Designing a minibinder against a Silvimonas YigZ family protein

The surface this binder covers is built mostly from helices, with glycine-rich loops beside them and a bit of strand at one edge. It belongs to a YigZ family protein from Silvimonas, and the sequence used may be just one domain of it. All structures and effects below come from computational prediction rather than measurement, so real binding may differ.

Target sequence: MNNPHSSWSDPTPENAQPLKWRFTRATTMPTYTLAAPVHAELEIKKSRFLGSVLPVADRAAALAIIARTRSEHSAAAHVCWALLAGGESGMSDDGEPSGTAGRPMLSVLQHHHLDGVLGLVVRYYGGIRLGAGGLVRAYTDAIASAIKQAQVVLLTAKVTIEIEIPYADEARVRHWLMQSGHLLTAFSHAKLVRLCFITNASDQAIVEENLQNLTQGQVRFVDAAASAR

Starting binder, a helical design of 86 residues: MESREEKLERAERLFKKALILKKQGDDEKTMEAEDELYEAAQEIMSLDQAIDLMEELFNMMDEMEDLDDDEFFEELDNIDIDSIFN

This is the structural model for those sequences.
């Protein structure tokens, strides 16, 4: 079964042999996060399902929210969650039958092409059994209902690119970066000009090609770890 | 012990049973059939596929809600859950 969210394209750099760098990561990123947390509440067979989807930067931020949620809802029967953030995924059924909560919630997040999000459902048990299929429906609907209220934000994966160029090329490269909307974040002047800028990961191959052309092949791409000297 | 094909046939029967019971408005028996289907699906497919199967069941319950009896049973006869494994 193909996951419809698995539209990851292999960004094979064409003719990448001249680069000093190894490409250190190929990541497939869903395209959207949320502008703000969203919430919904469902009542099913007297049980209350408090669903939330929250923008989060990484797993650590998500775990902090989960811990706070457990503290604030100490009487709840379950605090179930699903996470897509920072290139990681995770989920928890928190004592619900295996596969009945976390996985359905994660599936909803993936179907909506979300990333940088934490899905949470707090369940207060109502005393009436829902069954495993009913739980799958409840956890699916709690997250889907919350998402219906969402404003999504295009989440474009960013990369930091560091280059060294001859002084003769500096003005042309800085002008091109500005005109192309790539954010220059640092520079230094030594034997060569060193520039550091942020761009979309999806544009990295095109940006690198343009920089090769602008500098007539003189640009050098610096590994972030190597810059520690 | 059931063969994989016998397990698949039972899962398909449970899928159709859940649709029929939902159409009839018998919520308690629908829930029981959903539970049985989820367990049966896990015997023959991955957890991810079993969740996809349950999602398809729920979508079909919504889509078929407004069908008359003839239309309903015609759609029921066209169900092939094996296609969900692709």
């Amino acid at each position: 079964m193909n996951n419809p969210h698995s539209s990851w394209s292999d960004p094979t750099p064409e003719n990448a042999q001249p680069l000093k760098w190894r490409f250190t990561r190929a990541t497939t990123m869903p395209t959207y996060t949320l502008a703000a947390p969203v919430h919904a509440e469902l009542e099913i067979k007297k049980s209350r399902f408090l669903g939330s989807v929250l923008p989060v930067a990484d797993r650590a931020a998500a775990l902090a929210i989960i811990a706070r949620t457990r503290s604030e809802h100490s009487a709840a029967a379950h605090v179930c969650w699903a996470l897509l953030a920072g290139g990681e995924s995770g989920m928890s059924d928190d004592g619900e039958p295996s596969g009945t909560a976390g996985r359905p919630m994660l599936s909803v997040l993936q179907h909506h092409h979300l990333d940088g999000v934490l899905g949470l459902v707090v369940r207060y048990y109502g005393g009436i059994r829902l069954g495993a299929g009913g739980l799958v429906r409840a956890y699916t609907d709690a997250i889907a209902s919350a998402i219906k209220q969402a404003q999504v934000v295009l989440l474009t994966a960013k990369v930091t690119i560091e280059i060294e160029i001859p002084y003769a090329d500096e003005a042309r490269v800085r002008h091109w970066l500005m005109q192309s909307g790539h954010l220059l974040t640092a520079f230094s002047h030594a034997k060569l000009v060193r520039l550091c800028f942020i761009t979309n990961a999806s544009d990295q191959a095109i940006v690198e090609e343009n920089l090769q052309n602008l500098t007539q092949g003189q640009v050098r791409f610096v590994d972030a770890a190597a810059s520690a000297r | 012990m059931e063969s994989r094909e016998e397990k698949l046939e039972r899962a398909e029967r449970l899928f159709k049973k859940a649709l029929i019971l939902k159409k009839q408005g018998d919520d308690e028996k629908t829930m029981e059939a959903e539970d049985e289907l989820y367990e049966a699906a896990q015997e023959i497919m991955s957890l991810d596929q079993a969740i996809d199967l349950m999602e398809e069941l729920f979508n079909m319950m919504d889509e078929m809600e407004d069908l008359d009896d003839d239309e309903f049973f015609e759609e029921l006869d066209n169900i092939d859950i094996d296609s969900i494994f692709n």

Each candidate is built on the best design so far, which I call the reference, and is compared with it. Replacements are always in the binder. At the outset the model cannot place the binder on the target with confidence, so there are no starting contacts to describe.

1. The first candidate changes I to S at position 51, in helix 3, and N to I at position 86, the chain's last residue. The predicted annotation for the pair is affinity-reducing. The binder still has no reliable placement, so contacts cannot explain the result, and the reference stays.

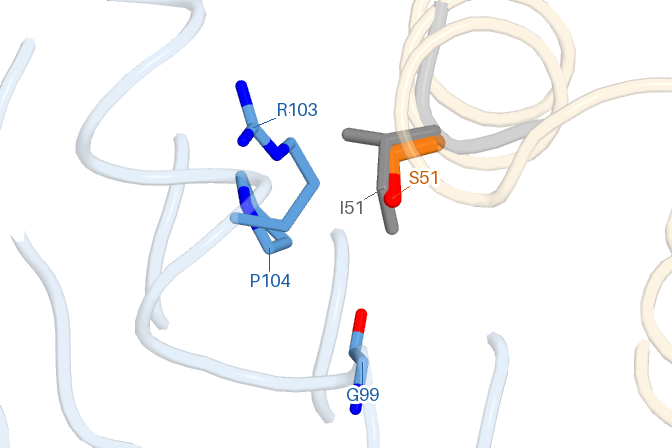
I to S at position 51 near target G99, R103 and P104, with the old side chain in gray, the new one in orange and target residues in blue. In every panel, a dashed line is a polar contact in that particular model; the text goes by what most predictions agree on, which may be fewer bonds.

2. Next come Y to H at position 38, in helix 2, and M to Q at position 61, in helix 3, neither with a known partner. Together they make predicted binding weaker. The docking remains uncertain. Both replacements add polarity, but I cannot tie the loss to either.

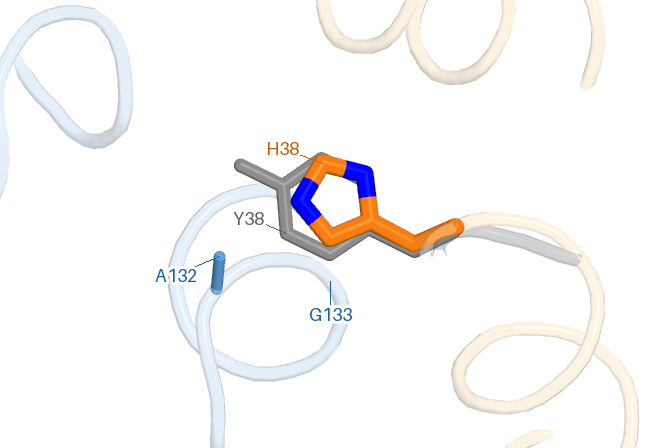
Y to H at position 38, shown with target A132 and G133.

3. This candidate takes Y to G at position 38 and L to Y at position 47, in helix 3, again from an unplaced reference. According to the prediction, the pair makes the binder worse at holding the target. No trustworthy complex emerges. Glycine tends to destabilize helices, which might contribute.

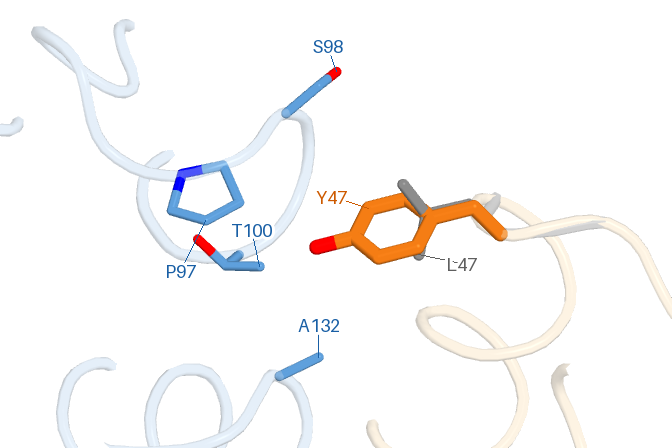
L to Y at position 47, shown with target P97, S98, T100 and A132.

4. Here the replacements are Y to F at position 38 and E to K at position 65, in helix 3, with no established contacts at either. If the binder undergoes both, its complex is expected to form more readily, and this becomes the reference. There is now a credible binding mode: F38 rests against target A132, G133 and V136, while K65 has no consistent partner. A ring without a hydroxyl plausibly suits that small nonpolar patch, though the two changes are not separated.

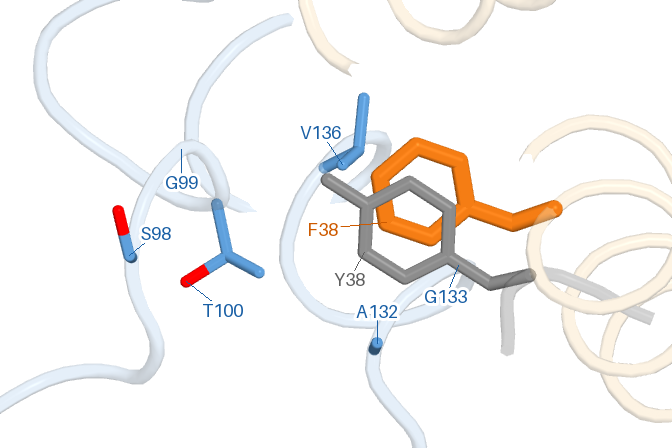
Y to F at position 38, with target residues including A132, G133 and V136.

5. Now E goes to D at position 28, in helix 2, and N to L at position 59, in helix 3. E28 forms a salt bridge with target K45, and N59 has no regular contact. This variant may well bind more tightly than the reference, by the model's estimate, so both replacements carry forward. D28 keeps the bridge, L59 grazes target H111, and binder M31 now meets target G134. The gain could come from the shorter acid, the added nonpolar contact, or both.

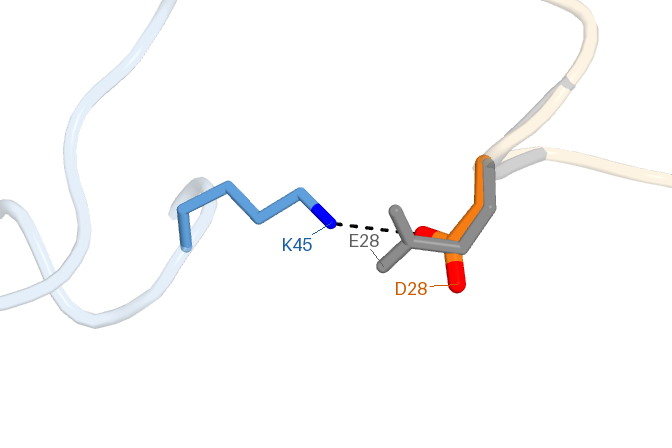
E to D at position 28, beside target K45.

6. The next pair is D to W at position 28, the partner of target K45, and D to Y at position 52, a helix 3 residue with no stable contact at this stage. What this does to predicted binding is reduce it sharply. The model can no longer settle on a placement. Tryptophan cannot form the K45 salt bridge, a likely cost, but the bulky Y52 may share the blame.

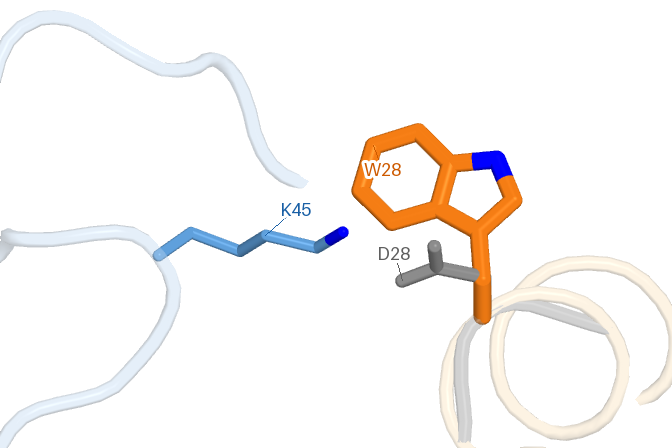
D to W at position 28, shown with target K45.

7. This one changes E to D at position 34, in helix 2, and E to V at position 55, in helix 3. E34 lies against target R137 and forms a salt bridge with it, while E55 touches and hydrogen-bonds to target T140. The computed annotation is affinity-enhancing, and we have a new reference. D34 keeps the bridge, and V55 sits against target P104 and S107.

The binder also shifts: its I51 meets target G99, L59 settles against H111, and D62 pairs with K148. In exchange, binder M31 leaves target L130 and G134, and D48 loses its bridge to R103. A compact nonpolar residue at 55 may seat helix 3 better, but with so much moving, that is only an inference.

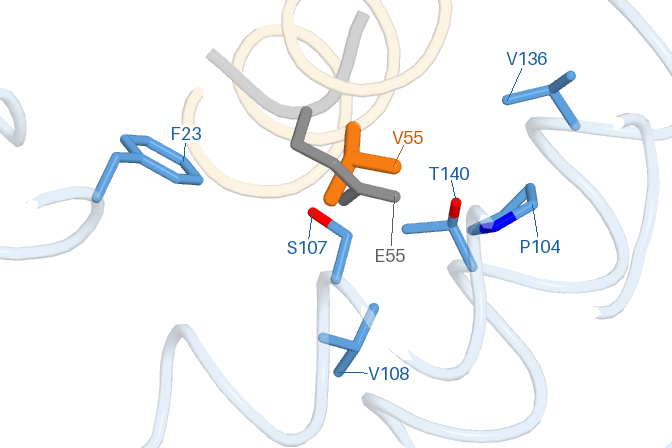
E to V at position 55, with target residues including P104, S107 and T140.

8. Then we have T to Q at position 30, in helix 2, and E to Y at position 63, in helix 3. T30 only brushes target R137, as E63 does H111. The pair makes modelled binding essentially no different, so the reference is kept. Q30 stays marginal, Y63 finds no lasting partner, and a shift returns binder M31 to target L130. Both positions appear peripheral.

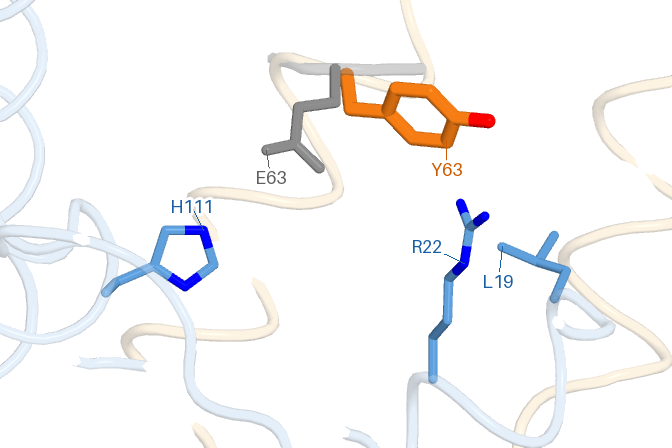
E to Y at position 63, shown with target L19, R22 and H111.

9. This candidate has D to R at position 34 and M to A at position 60, in helix 3. D34 bridges to target R137, whereas M60 has no persistent target contact. According to the prediction, the binder becomes much worse at holding the target. R34 still lies against R137, but like charges now replace the salt bridge. The binder moves, and its F58 leaves target V136 and R137 for A144. Charge reversal is the likely culprit, although shrinking M60 could also disturb the binder's fold.

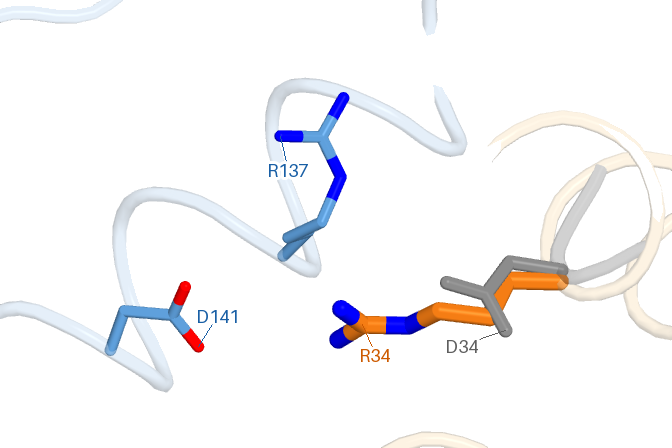
D to R at position 34, shown with target R137 and D141.

10. Here F goes to M at position 58, in helix 3, and E to G at position 75, in helix 4. F58 contacts target V136, R137 and T140, while E75 is not engaged. With these replacements the complex is predicted to form less readily. M58 reaches the same residues from a shifted position and G75 makes no steady contact, so the contacts offer little explanation. A flexible chain may fill the site less well than a ring, or glycine may loosen helix 4.

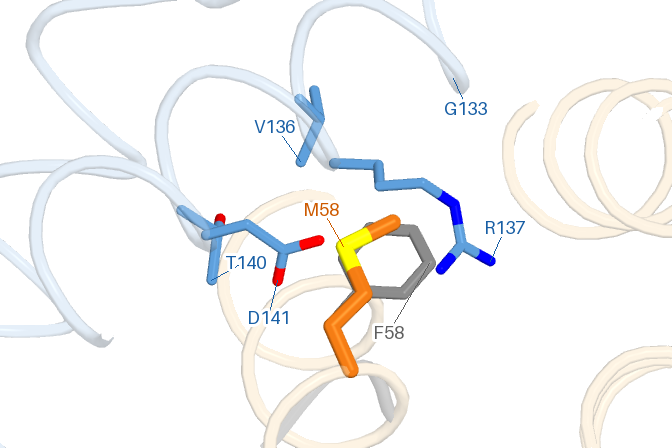
F to M at position 58, with target residues including V136, R137 and T140.

11. This is a single replacement, D to R at position 35, in helix 2, where the aspartate hydrogen-bonds to the backbone of target G133. Taken alone, it may well leave binding about as tight as the reference's in the model, and it is not adopted. R35 has no dependable contact, but the binder shifts and its E56 gains a hydrogen bond to target H111. The backbone bond seems dispensable here, perhaps because the new one compensates.

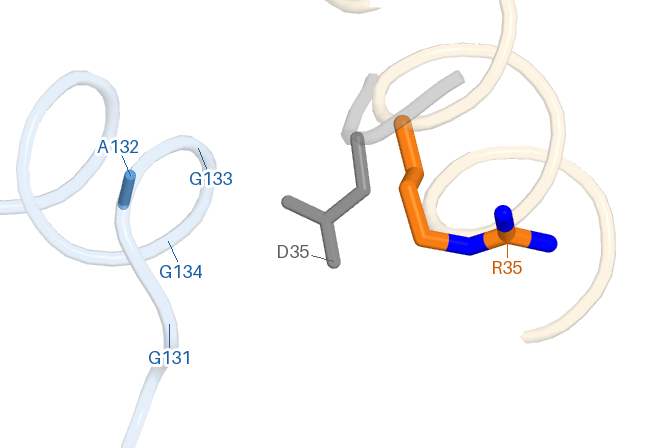
D to R at position 35, beside target G131, A132, G133 and G134.

12. Next are D to K at position 28 and D to Q at position 48, in helix 3. In the current reference D28 only just reaches target K45, and D48 lies against target R103. The effect on computed binding is to reduce it. The binder shifts, K28 has no regular partner, and Q48 stays against R103. Both replacements remove a negative charge near a positive target residue, which probably weakens the attraction.

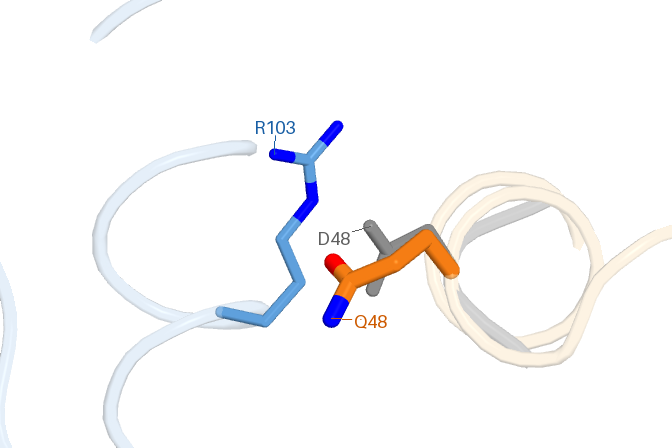
D to Q at position 48, beside target R103.

13. Now F goes to Y at position 58, with nothing else changed. F58 rests on target V136, R137 and T140. The predicted annotation is affinity-enhancing, and Y58 is carried forward. The ring now lies along target T140, D141 and A144, with a hydrogen bond to D141. As the binder adjusts, its M31 gains contact with target I44, M54 with V136, and V55 with T140. The added hydroxyl is the only chemical difference, and it likely helps by giving the ring a polar partner and repositioning its neighbors.

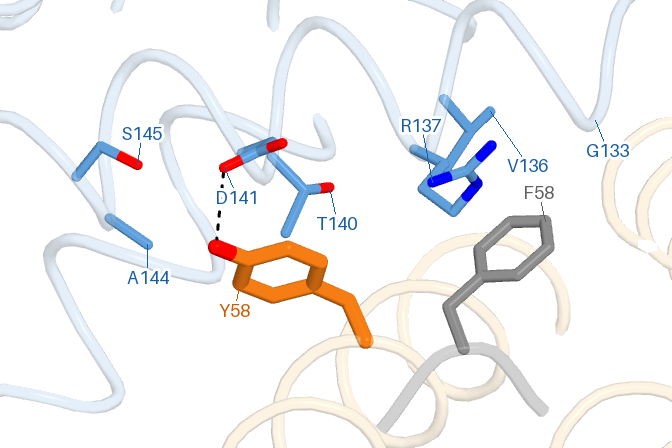
F to Y at position 58, with target residues including T140, D141 and A144.

14. This candidate changes V to L at position 55 and E to S at position 56, both in helix 3. V55 touches target P104, S107 and T140, and E56 has no fixed partner. The pair makes expected binding about the same, so the reference stands. L55 reaches target S107, V108 and H111, and S56 meets F23. In the shifted complex binder M31 and M54 gain target G134 and G133 respectively, but Y58 loses its hydrogen bond to D141. The gains and losses seem to cancel.

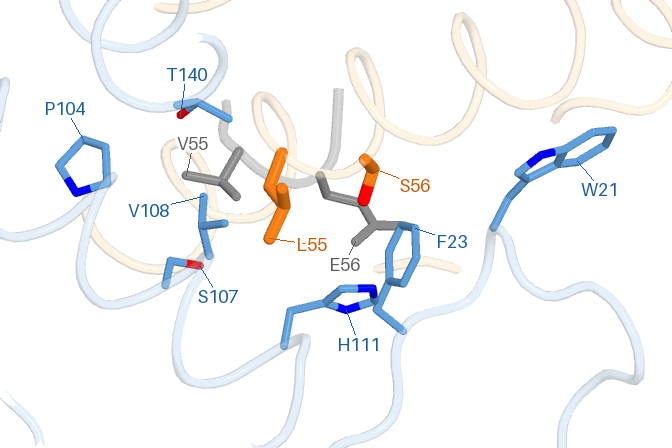
V to L at position 55 and E to S at position 56, with target residues including F23, S107, V108 and H111.

15. Here the only replacement is M to N at position 54, a helix 3 residue that leans on target V136. According to the prediction, it makes the binder better at holding the target, so it joins the reference. N54 still touches V136. The binder shifts, its M31 gains target G134, D52 loses a hydrogen bond to S107, and V55 leaves T140. These contacts do not clearly explain the gain, though a shorter side chain may simply fit better.

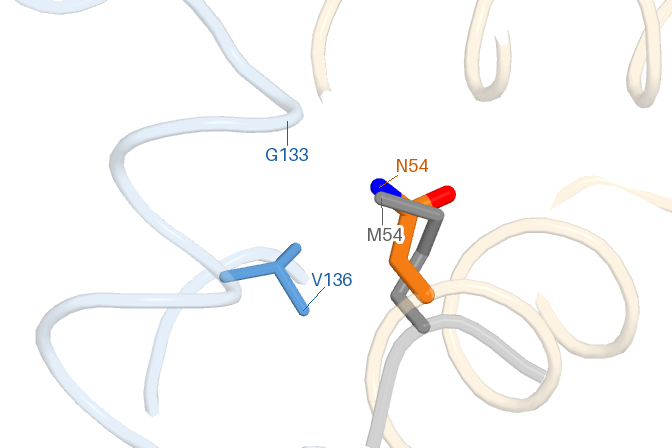
M to N at position 54, shown with target G133 and V136.

16. The next pair is D to E at position 35 and F to W at position 38. D35 touches target G131 and hydrogen-bonds to the backbones of G133 and G134, while F38 covers A132 and G133. If the binder undergoes both, its complex is predicted to form far less readily. E35 keeps the G131 contact and the G133 bond but not the G134 bond, and W38 adds V136. Binder D52 and V55 regain target S107 and T140, yet M31 loses G134, D34 loses G133, and D48 no longer lies against R103. The larger side chains probably keep helix 2 from sitting close.

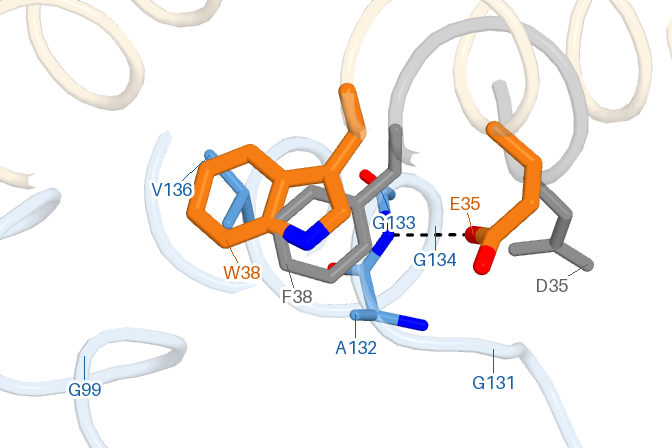
D to E at position 35 and F to W at position 38, with target residues including G131, A132, G133 and G134.

17. This candidate takes D to V at position 48 and D to K at position 52. Both aspartates now form salt bridges with target R103. The prediction is that this variant may well bind far less tightly than the reference. Its placement on the target becomes unreliable. Removing the acids and putting a positive charge near R103 is a plausible cause, though neither replacement is tested alone.

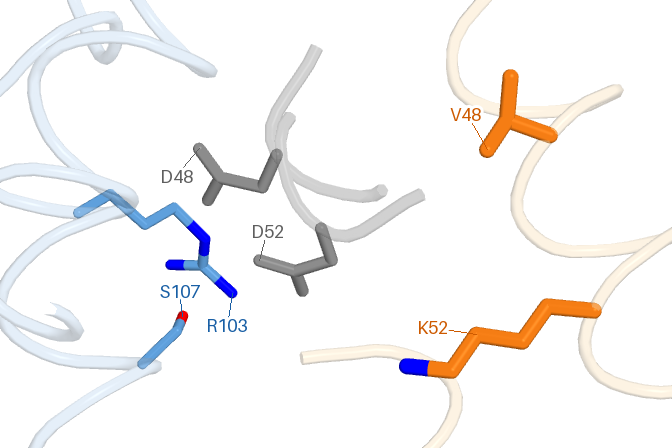
D to K at position 52 and D to V at position 48, shown with target R103 and S107.

18. Here D goes to S at position 52 and D to I at position 62, both in helix 3. D52 bridges to target R103, and D62 to target K148. What the variant does to modelled binding is reduce it greatly. S52 has no lasting contact and I62 just skims target A144. Binder D34, D35 and D48 also lose close contact with target G133, G131 and R103 respectively. Losing charge pairs at both ends of this stretch of helix probably loosens the whole interface.

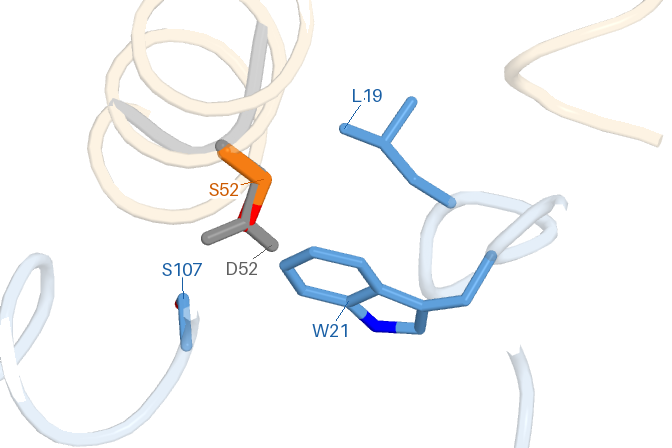
D to S at position 52, shown with target L19, W21 and S107.

The best design overall is candidate 15, which is predicted to bind far better than the start and has a confidently modelled interface. It carries D28, D34, F38, N54, V55, Y58, L59 and K65 as its replacements.

Final sequence: MESREEKLERAERLFKKALILKKQGDDDKTMEADDELFEAAQEIMSLDQAIDLNVELYLMMDEMKDLDDDEFFEELDNIDIDSIFN

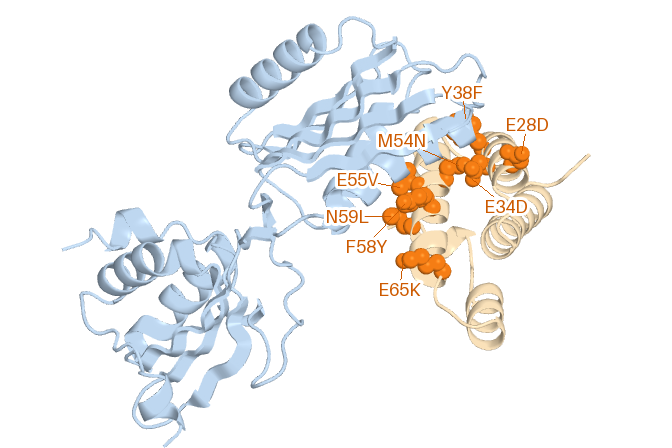
The final complex, with the target in pale blue, the binder in pale orange and the side chains that differ from the start as orange spheres.

So what does this target want? The predictions favor acidic binder residues facing its positive ones: D28 for target K45, D34 for R137, D48 and D52 for R103, and D62 for K148. Every candidate that removes one of these acids fares worse, though always alongside a second replacement. Binder K65 sits near the like-charged target K148, so its presence is no evidence that lysine helps there.

Between those charges, the predictions favor a close fit. On binder helix 2, M31 covers target L130 and G134, D35 bonds to the backbone at G133 and G134, and F38 lies over A132 and G133. On helix 3, nonpolar I51 and V55 flank target P104, L59 meets H111, and M61 meets R137. The best-isolated preferences are tyrosine over phenylalanine at 58, facing target D141, and asparagine over methionine at 54, facing V136. Arginine at 35 and leucine at 55, the latter paired with S56, appear tolerated but bring no gain. The things to avoid, as modelled, are neutralizing or reversing the salt-bridging acids and enlarging positions 35 and 38 together against the target's glycine-rich stretch.